Q: The target is the anti-sigma factor antagonist from Leptospira, with this sequence: MSGKERVVISLNYEVLNGDHENLRAFLNSHLEGSPSLVVLDLQEVQVLTSIALGALVAFANRLRSQGTRLETVNVSPKLLEIIKIVSLDQTLGIR

The starting minibinder is: MTAEEIKAEIHKIIQEMLAKGEGKKLLEIVENFLMDNIDKSDDLEEAEEFVMAVLENVKERYN

Structure prediction before any mutation:
């Protein structure tokens, strides 16, 4: 069976509210194994700033350009409402 | 683009959507969200790409 590699990135307020460049580096560090699927886990957060959301979208666009699938899980109802208002639910692969 | 030029483009596109009778309350939320992103961004080139992608998505969803 061909290997498929699934990486889960658990996001928390420490990384999301920190320096934007550090957030970018944190996300990108998970791509060194060339995974076929990346899962963003938002269980620990209820809100995202526009800056943090922008970083996640840039990451999602990078994955799409590389042919890597993205899913985002455990999104609170309130956060999901905001993501849908700004029409980023498909971009982030919300499950 | 400069921050002011990007903000002008956001405003222009939102006003065009409002002129077509699209949902006023939701578009105000989108506009404020995008302006805040530009105000707080440390990388305007990345912010511009983000803002334009959101505007394109919003236009498609609400038109």
């Amino acid at each position: 069976m061909s290997g498929k590699e699934r990486v889960v990135i658990s996001l928390n307020y420490e990384v999301l509210n920190g320096d934007h460049e550090n957030l970018r580096a944190f996300l990108n560090s998970h791509l060194e194994g060339s995974p076929s699927l990346v899962v963003l886990d938002l269980q620990e957060v209820q809100v995202l700033t526009s800056i943090a959301l922008g970083a996640l979208v840039a990451f999602a666009n990078r994955l799409r350009s590389q042919g890597t699938r993205l899913e985002t899980v455990n999104v609170s109802p309130k956060l999901l409402e905001i993501i849908k208002i700004v029409s980023l639910d498909q971009t982030l692969g919300i499950r | 683009m400069t921050a002011e030029e990007i903000k002008a483009e956001i405003h222009k596109i939102i006003q065009e959507m409002l002129a077509k009778g699209e949902g006023k309350k939701l578009l105000e939320i989108v506009e404020n969200f995008l302006m805040d992103n530009i105000d707080k961004s440390d990388d305007l080139e990345e912010a511009e790409e983000f803002v334009m992608a959101v505007l394109e998505n919003v236009k498609e969803r609400y038109n």

A: All structures and outcomes here are computed predictions, and none has been checked by experiment.

Q: The first round makes N37A in the binder's helix 2, where N37 hydrogen-bonds to the backbone of target S50. What happens?

A: The mutation is predicted to be harmful, so the starting design remains the reference, the best so far. The variant cannot be placed reliably on the target, possibly because alanine's side chain cannot make that bond.

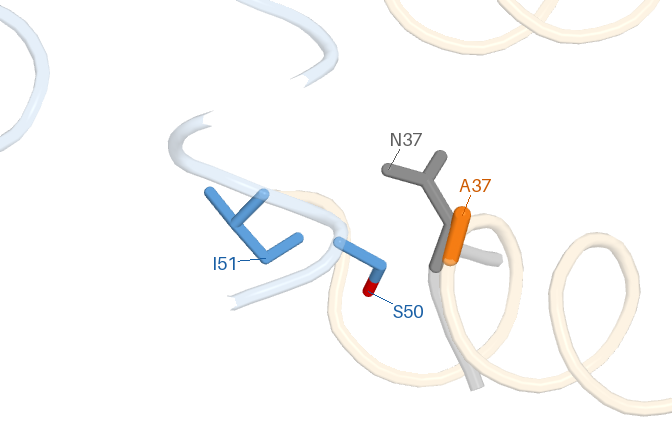
N37A is shown with the old side chain in gray, the new one in orange, and target S50 and I51 in blue. Throughout, dashed lines are the polar contacts of just the one model drawn; some don't hold up in repeat predictions, and the text doesn't count them.

Q: R61, in helix 3, bonds to the target's K84 backbone, rests against S87 and forms a salt bridge with D89. What about R61P?

A: It is predicted to be very harmful. No dependable pose emerges, but proline would remove those polar interactions and probably distort the helix.

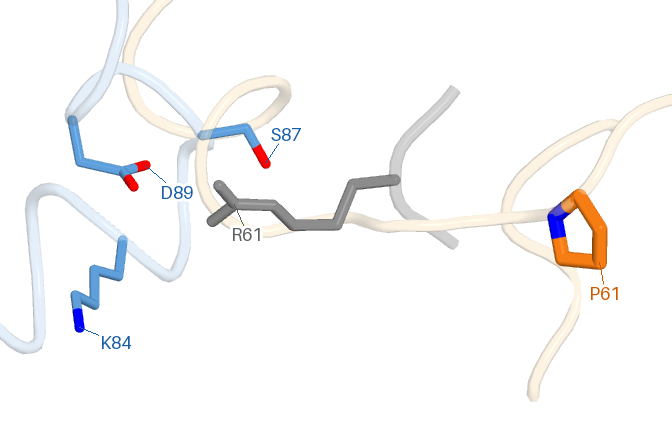
R61P is overlaid on the reference pose near target K84, S87 and D89.

Q: E46, also in helix 3, forms a salt bridge with target R24 and touches A58. How does E46M fare?

A: This is predicted to be strongly harmful. The variant's position on the target is uncertain, so its contacts offer no explanation.

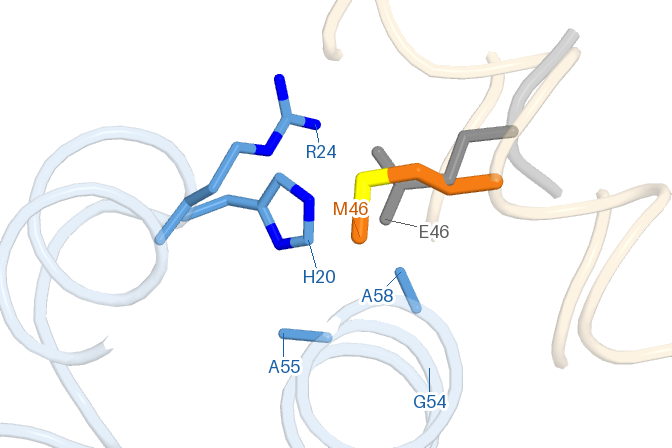
E46M appears with target H20, R24, G54, A55 and A58.

Q: What if R61K replaces the arginine that reaches target K84, S87 and D89?

A: Lysine is predicted to be harmful, and the binding mode is unresolved. It keeps the charge and suits a helix better than proline, but may miss the hydrogen bonds available to arginine's branched tip.

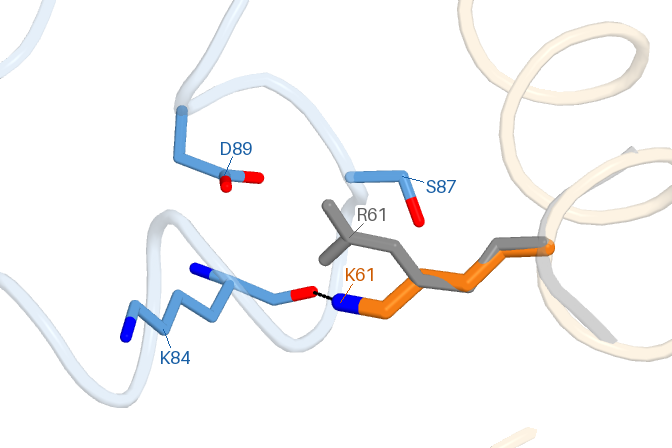
R61K is drawn beside target K84, S87 and D89.

Q: And E46K, reversing the charge next to target R24 and A58?

A: It is predicted to be harmless but no gain, so the reference stays. K46 has no lasting target contact, and binder D42 loses its salt bridge to R24, while binder Y62 gains a hydrogen bond to the target's I85 backbone. That may compensate. Losing the negative charge therefore cannot alone explain methionine's result.

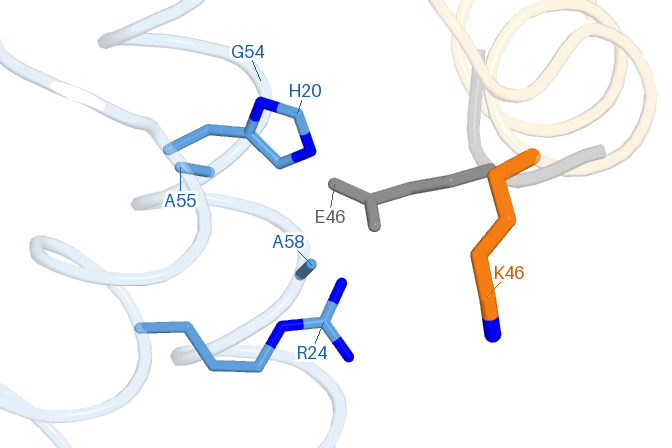
E46K is seen with target H20, R24, G54, A55 and A58.

Q: N57, in helix 3, lies against target S87 and bonds to its backbone. What does N57H do?

A: The prediction is that it is very harmful. Histidine's rigid ring might fit poorly here, though there is no trustworthy pose to confirm that.

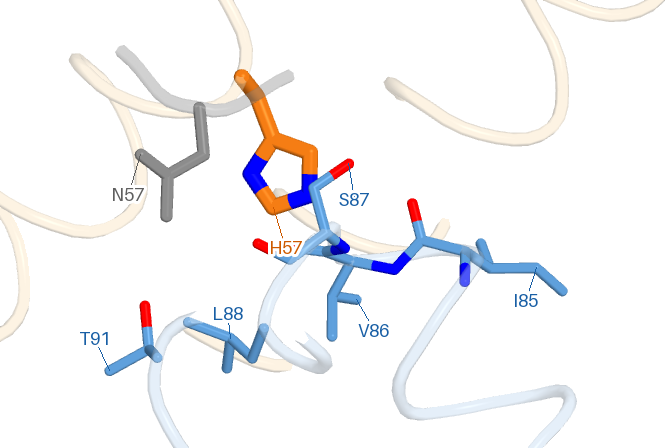
N57H is laid onto the reference pose near target I85, V86, S87, L88 and T91.

Q: V30, in helix 2, contacts target I85 and V86. How does V30T compare?

A: It is predicted to be very helpful and becomes the reference. T30 hydrogen-bonds to the I85 backbone. Binder D36 now also presses against target S50, and binder E49 bonds to target N61, while binder V58 leaves target V86. Threonine probably works by adding a hydroxyl at almost the same size as valine.

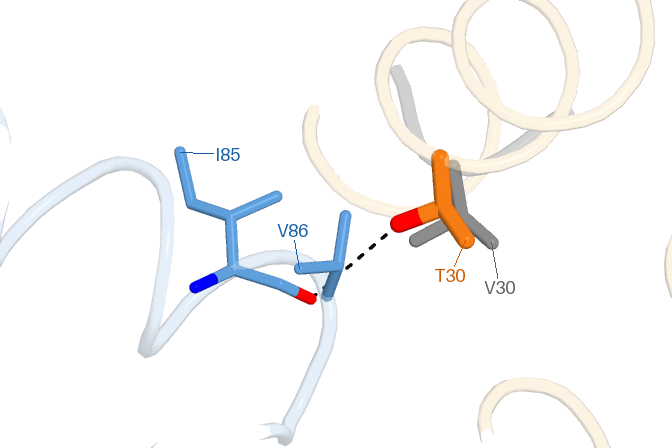
V30T is shown facing target I85 and V86.

Q: One helical turn away, L26 leans on target I85. What comes of L26E?

A: This mutation is predicted to be helpful and is carried forward. E26 still touches I85, although binder V54 loses contact with target V86. Glutamate's carbon stem may preserve the packing while its polar end faces water.

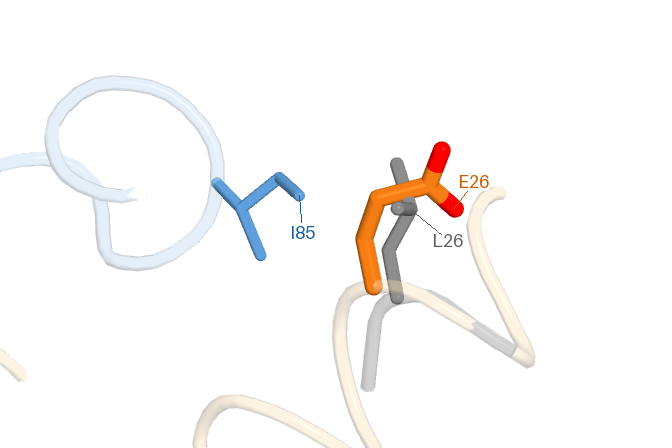
L26E appears beside target I85.

Q: A53, in helix 3, only grazes target V57 and N61. What about A53T?

A: Threonine is predicted to be helpful, and it joins T30 and E26 in the reference. It nestles against V57 and hydrogen-bonds to N61, suggesting that a methyl and a hydroxyl suit this partly nonpolar, partly polar patch.

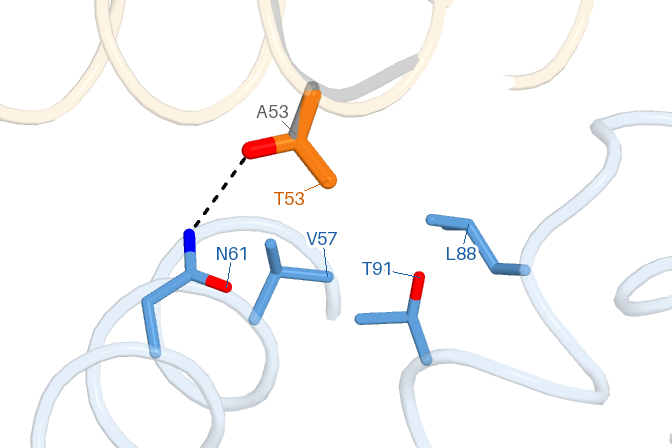
A53T is drawn with target V57, N61, L88 and T91.

Q: E26Q removes the charge from the residue resting on target I85. Does that matter?

A: The swap is predicted to be neutral, and the reference keeps E26. Glutamine maintains the I85 contact, so the charge itself seems unnecessary.

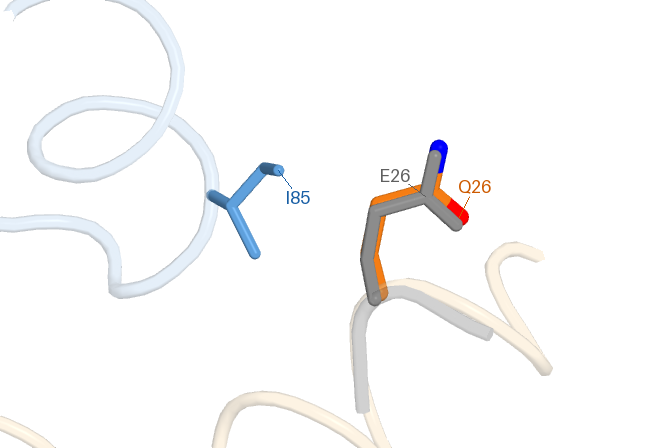
E26Q is shown next to target I85.

Q: And E26I, at that same contact with target I85?

A: Isoleucine is predicted to be harmful, although it also touches I85. With glutamate and glutamine ahead of leucine and isoleucine, this position appears to prefer a flexible side chain with a polar end.

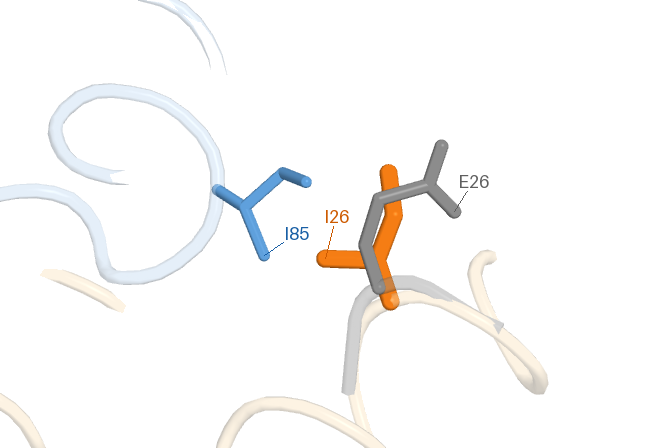
E26I is pictured with target I85.

Q: E49, in helix 3, sits against target A58 and bonds to N61. How does E49Q turn out?

A: It is predicted to be harmless, without displacing the reference. Q49 merely brushes N61, which suggests that the glutamate's contacts contribute little.

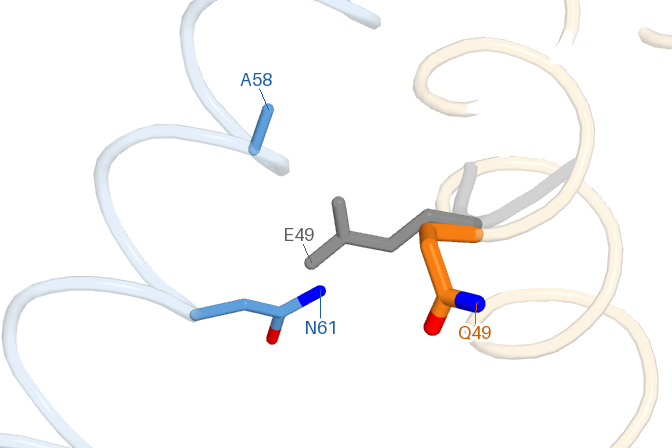
E49Q appears near target A58 and N61.

Q: In the reference, N37 bonds to target S50 through both its backbone and its side chain. What does N37L bring?

A: This round's mutation is predicted to be harmful. Leucine touches S50 without those bonds. Binder D36 and D42 also lose hydrogen bonds to target S50 and H20, respectively, and binder K40 parts from target I51. Together with N37A, this suggests that asparagine's amide helps position the surrounding stretch.

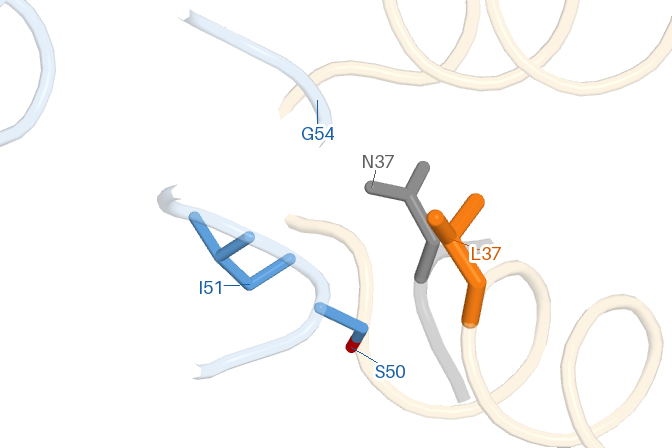
N37L is seen with target S50, I51 and G54.

Q: I6, in helix 1, makes no consistent contact with the target. What happens with I6F?

A: It is predicted to be harmful. F6 also stays off the target, while binder F33 gains packing with target I82, and binder N37 with target S50. These contacts do not explain the result; the larger ring might strain the binder's own fold.

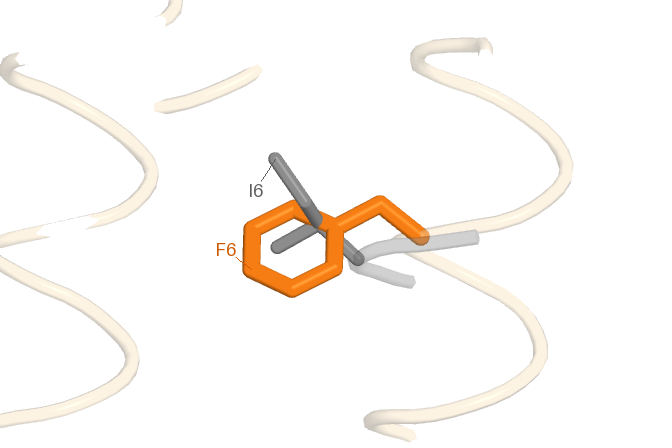
I6F is shown with no target residue close enough to draw.

Q: D43, in a binder loop, lightly brushes target R24. What about D43L?

A: Leucine is predicted to be harmless but brings no advantage, so it is not kept. It settles against R24, and binder F33 reaches target I82, showing that extra contacts need not improve a design.

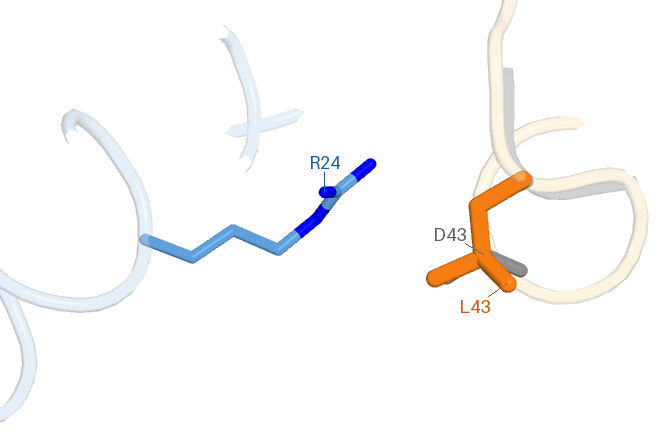
D43L is drawn beside target R24.

Q: N57 now bonds to target T91, as well as touching S87 and bonding to its backbone. How does N57R do?

A: The change is predicted to be neutral, and N57 stays. Arginine retains the S87 packing and a bond to T91, but loses the backbone bond. Its flexibility may allow a fit that histidine cannot manage, although histidine was tried in an earlier reference.

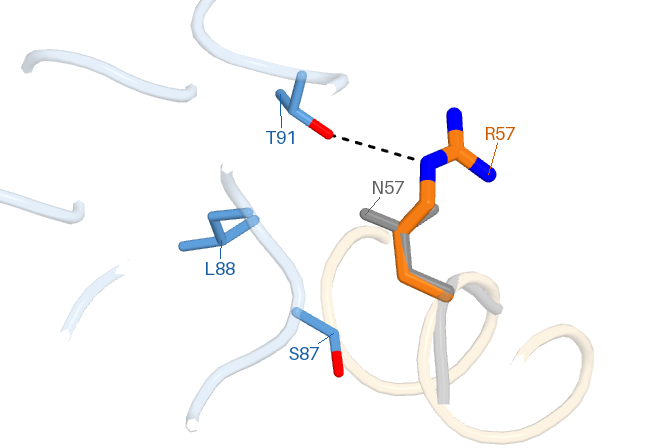
N57R appears with target S87, L88 and T91.

Q: I38, in helix 2, has no persistent target contact. What is the effect of I38V?

A: It is predicted to be harmless, leaving the reference unchanged. Valine does not engage the target either, and the fold presumably tolerates one carbon fewer.

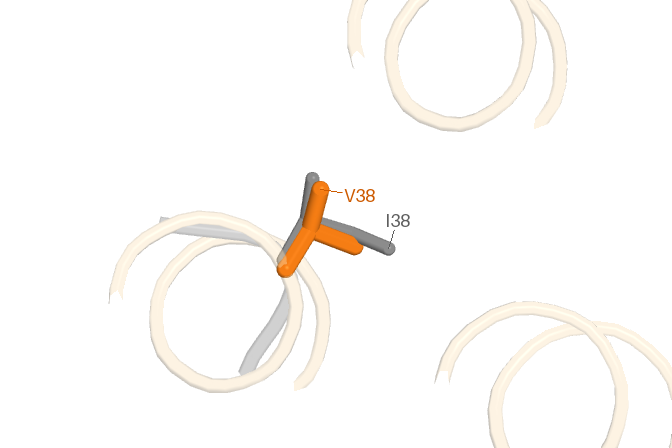
I38V is pictured without target residues, as none lies near enough.

Q: Which design is best overall?

A: The one carrying V30T, L26E and A53T, which is predicted to be far better than the start and has a confidently modelled interface: MTAEEIKAEIHKIIQEMLAKGEGKKELEITENFLMDNIDKSDDLEEAEEFVMTVLENVKERYN

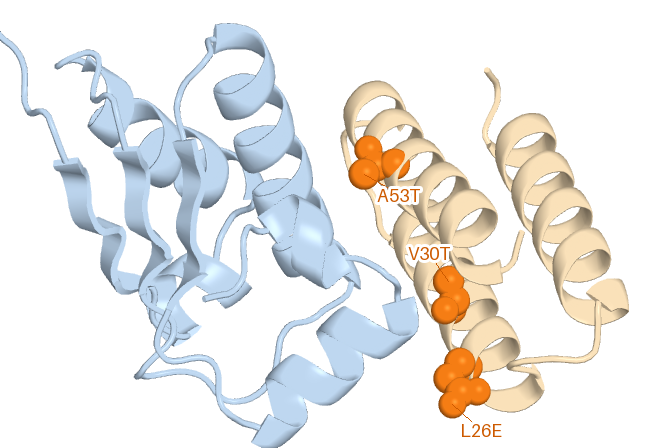
The final complex shows the target in pale blue and the binder in pale orange, with the side chains from L26E, V30T and A53T as orange spheres.

Q: What does this target want from a binder?

A: The predictions favor a nonpolar center surrounded by hydrogen bonds. Binder F33 covers target S50, L53 and V86, and binder F50 covers target L53, G54, V57 and L88. Binder I29 and V54 add contacts with target I85 and L88, respectively. None of these four was mutated, so their importance is inferred from the structure.

Around that center, the predictions favor threonine at 30 to bond to the target's I85 backbone, threonine at 53 for target V57 and N61, and glutamate or glutamine at 26. They also favor keeping asparagine at 37 for target S50 and arginine at 61 for target K84, I85 and S87. Position 57 accepts asparagine or arginine, and 46 accepts glutamate or, in the starting design, lysine.

They argue against nonpolar replacements at binder positions 26 and 37, methionine at 46, histidine at 57, lysine and especially proline at 61, and phenylalanine at 6, even though that position lies away from the target.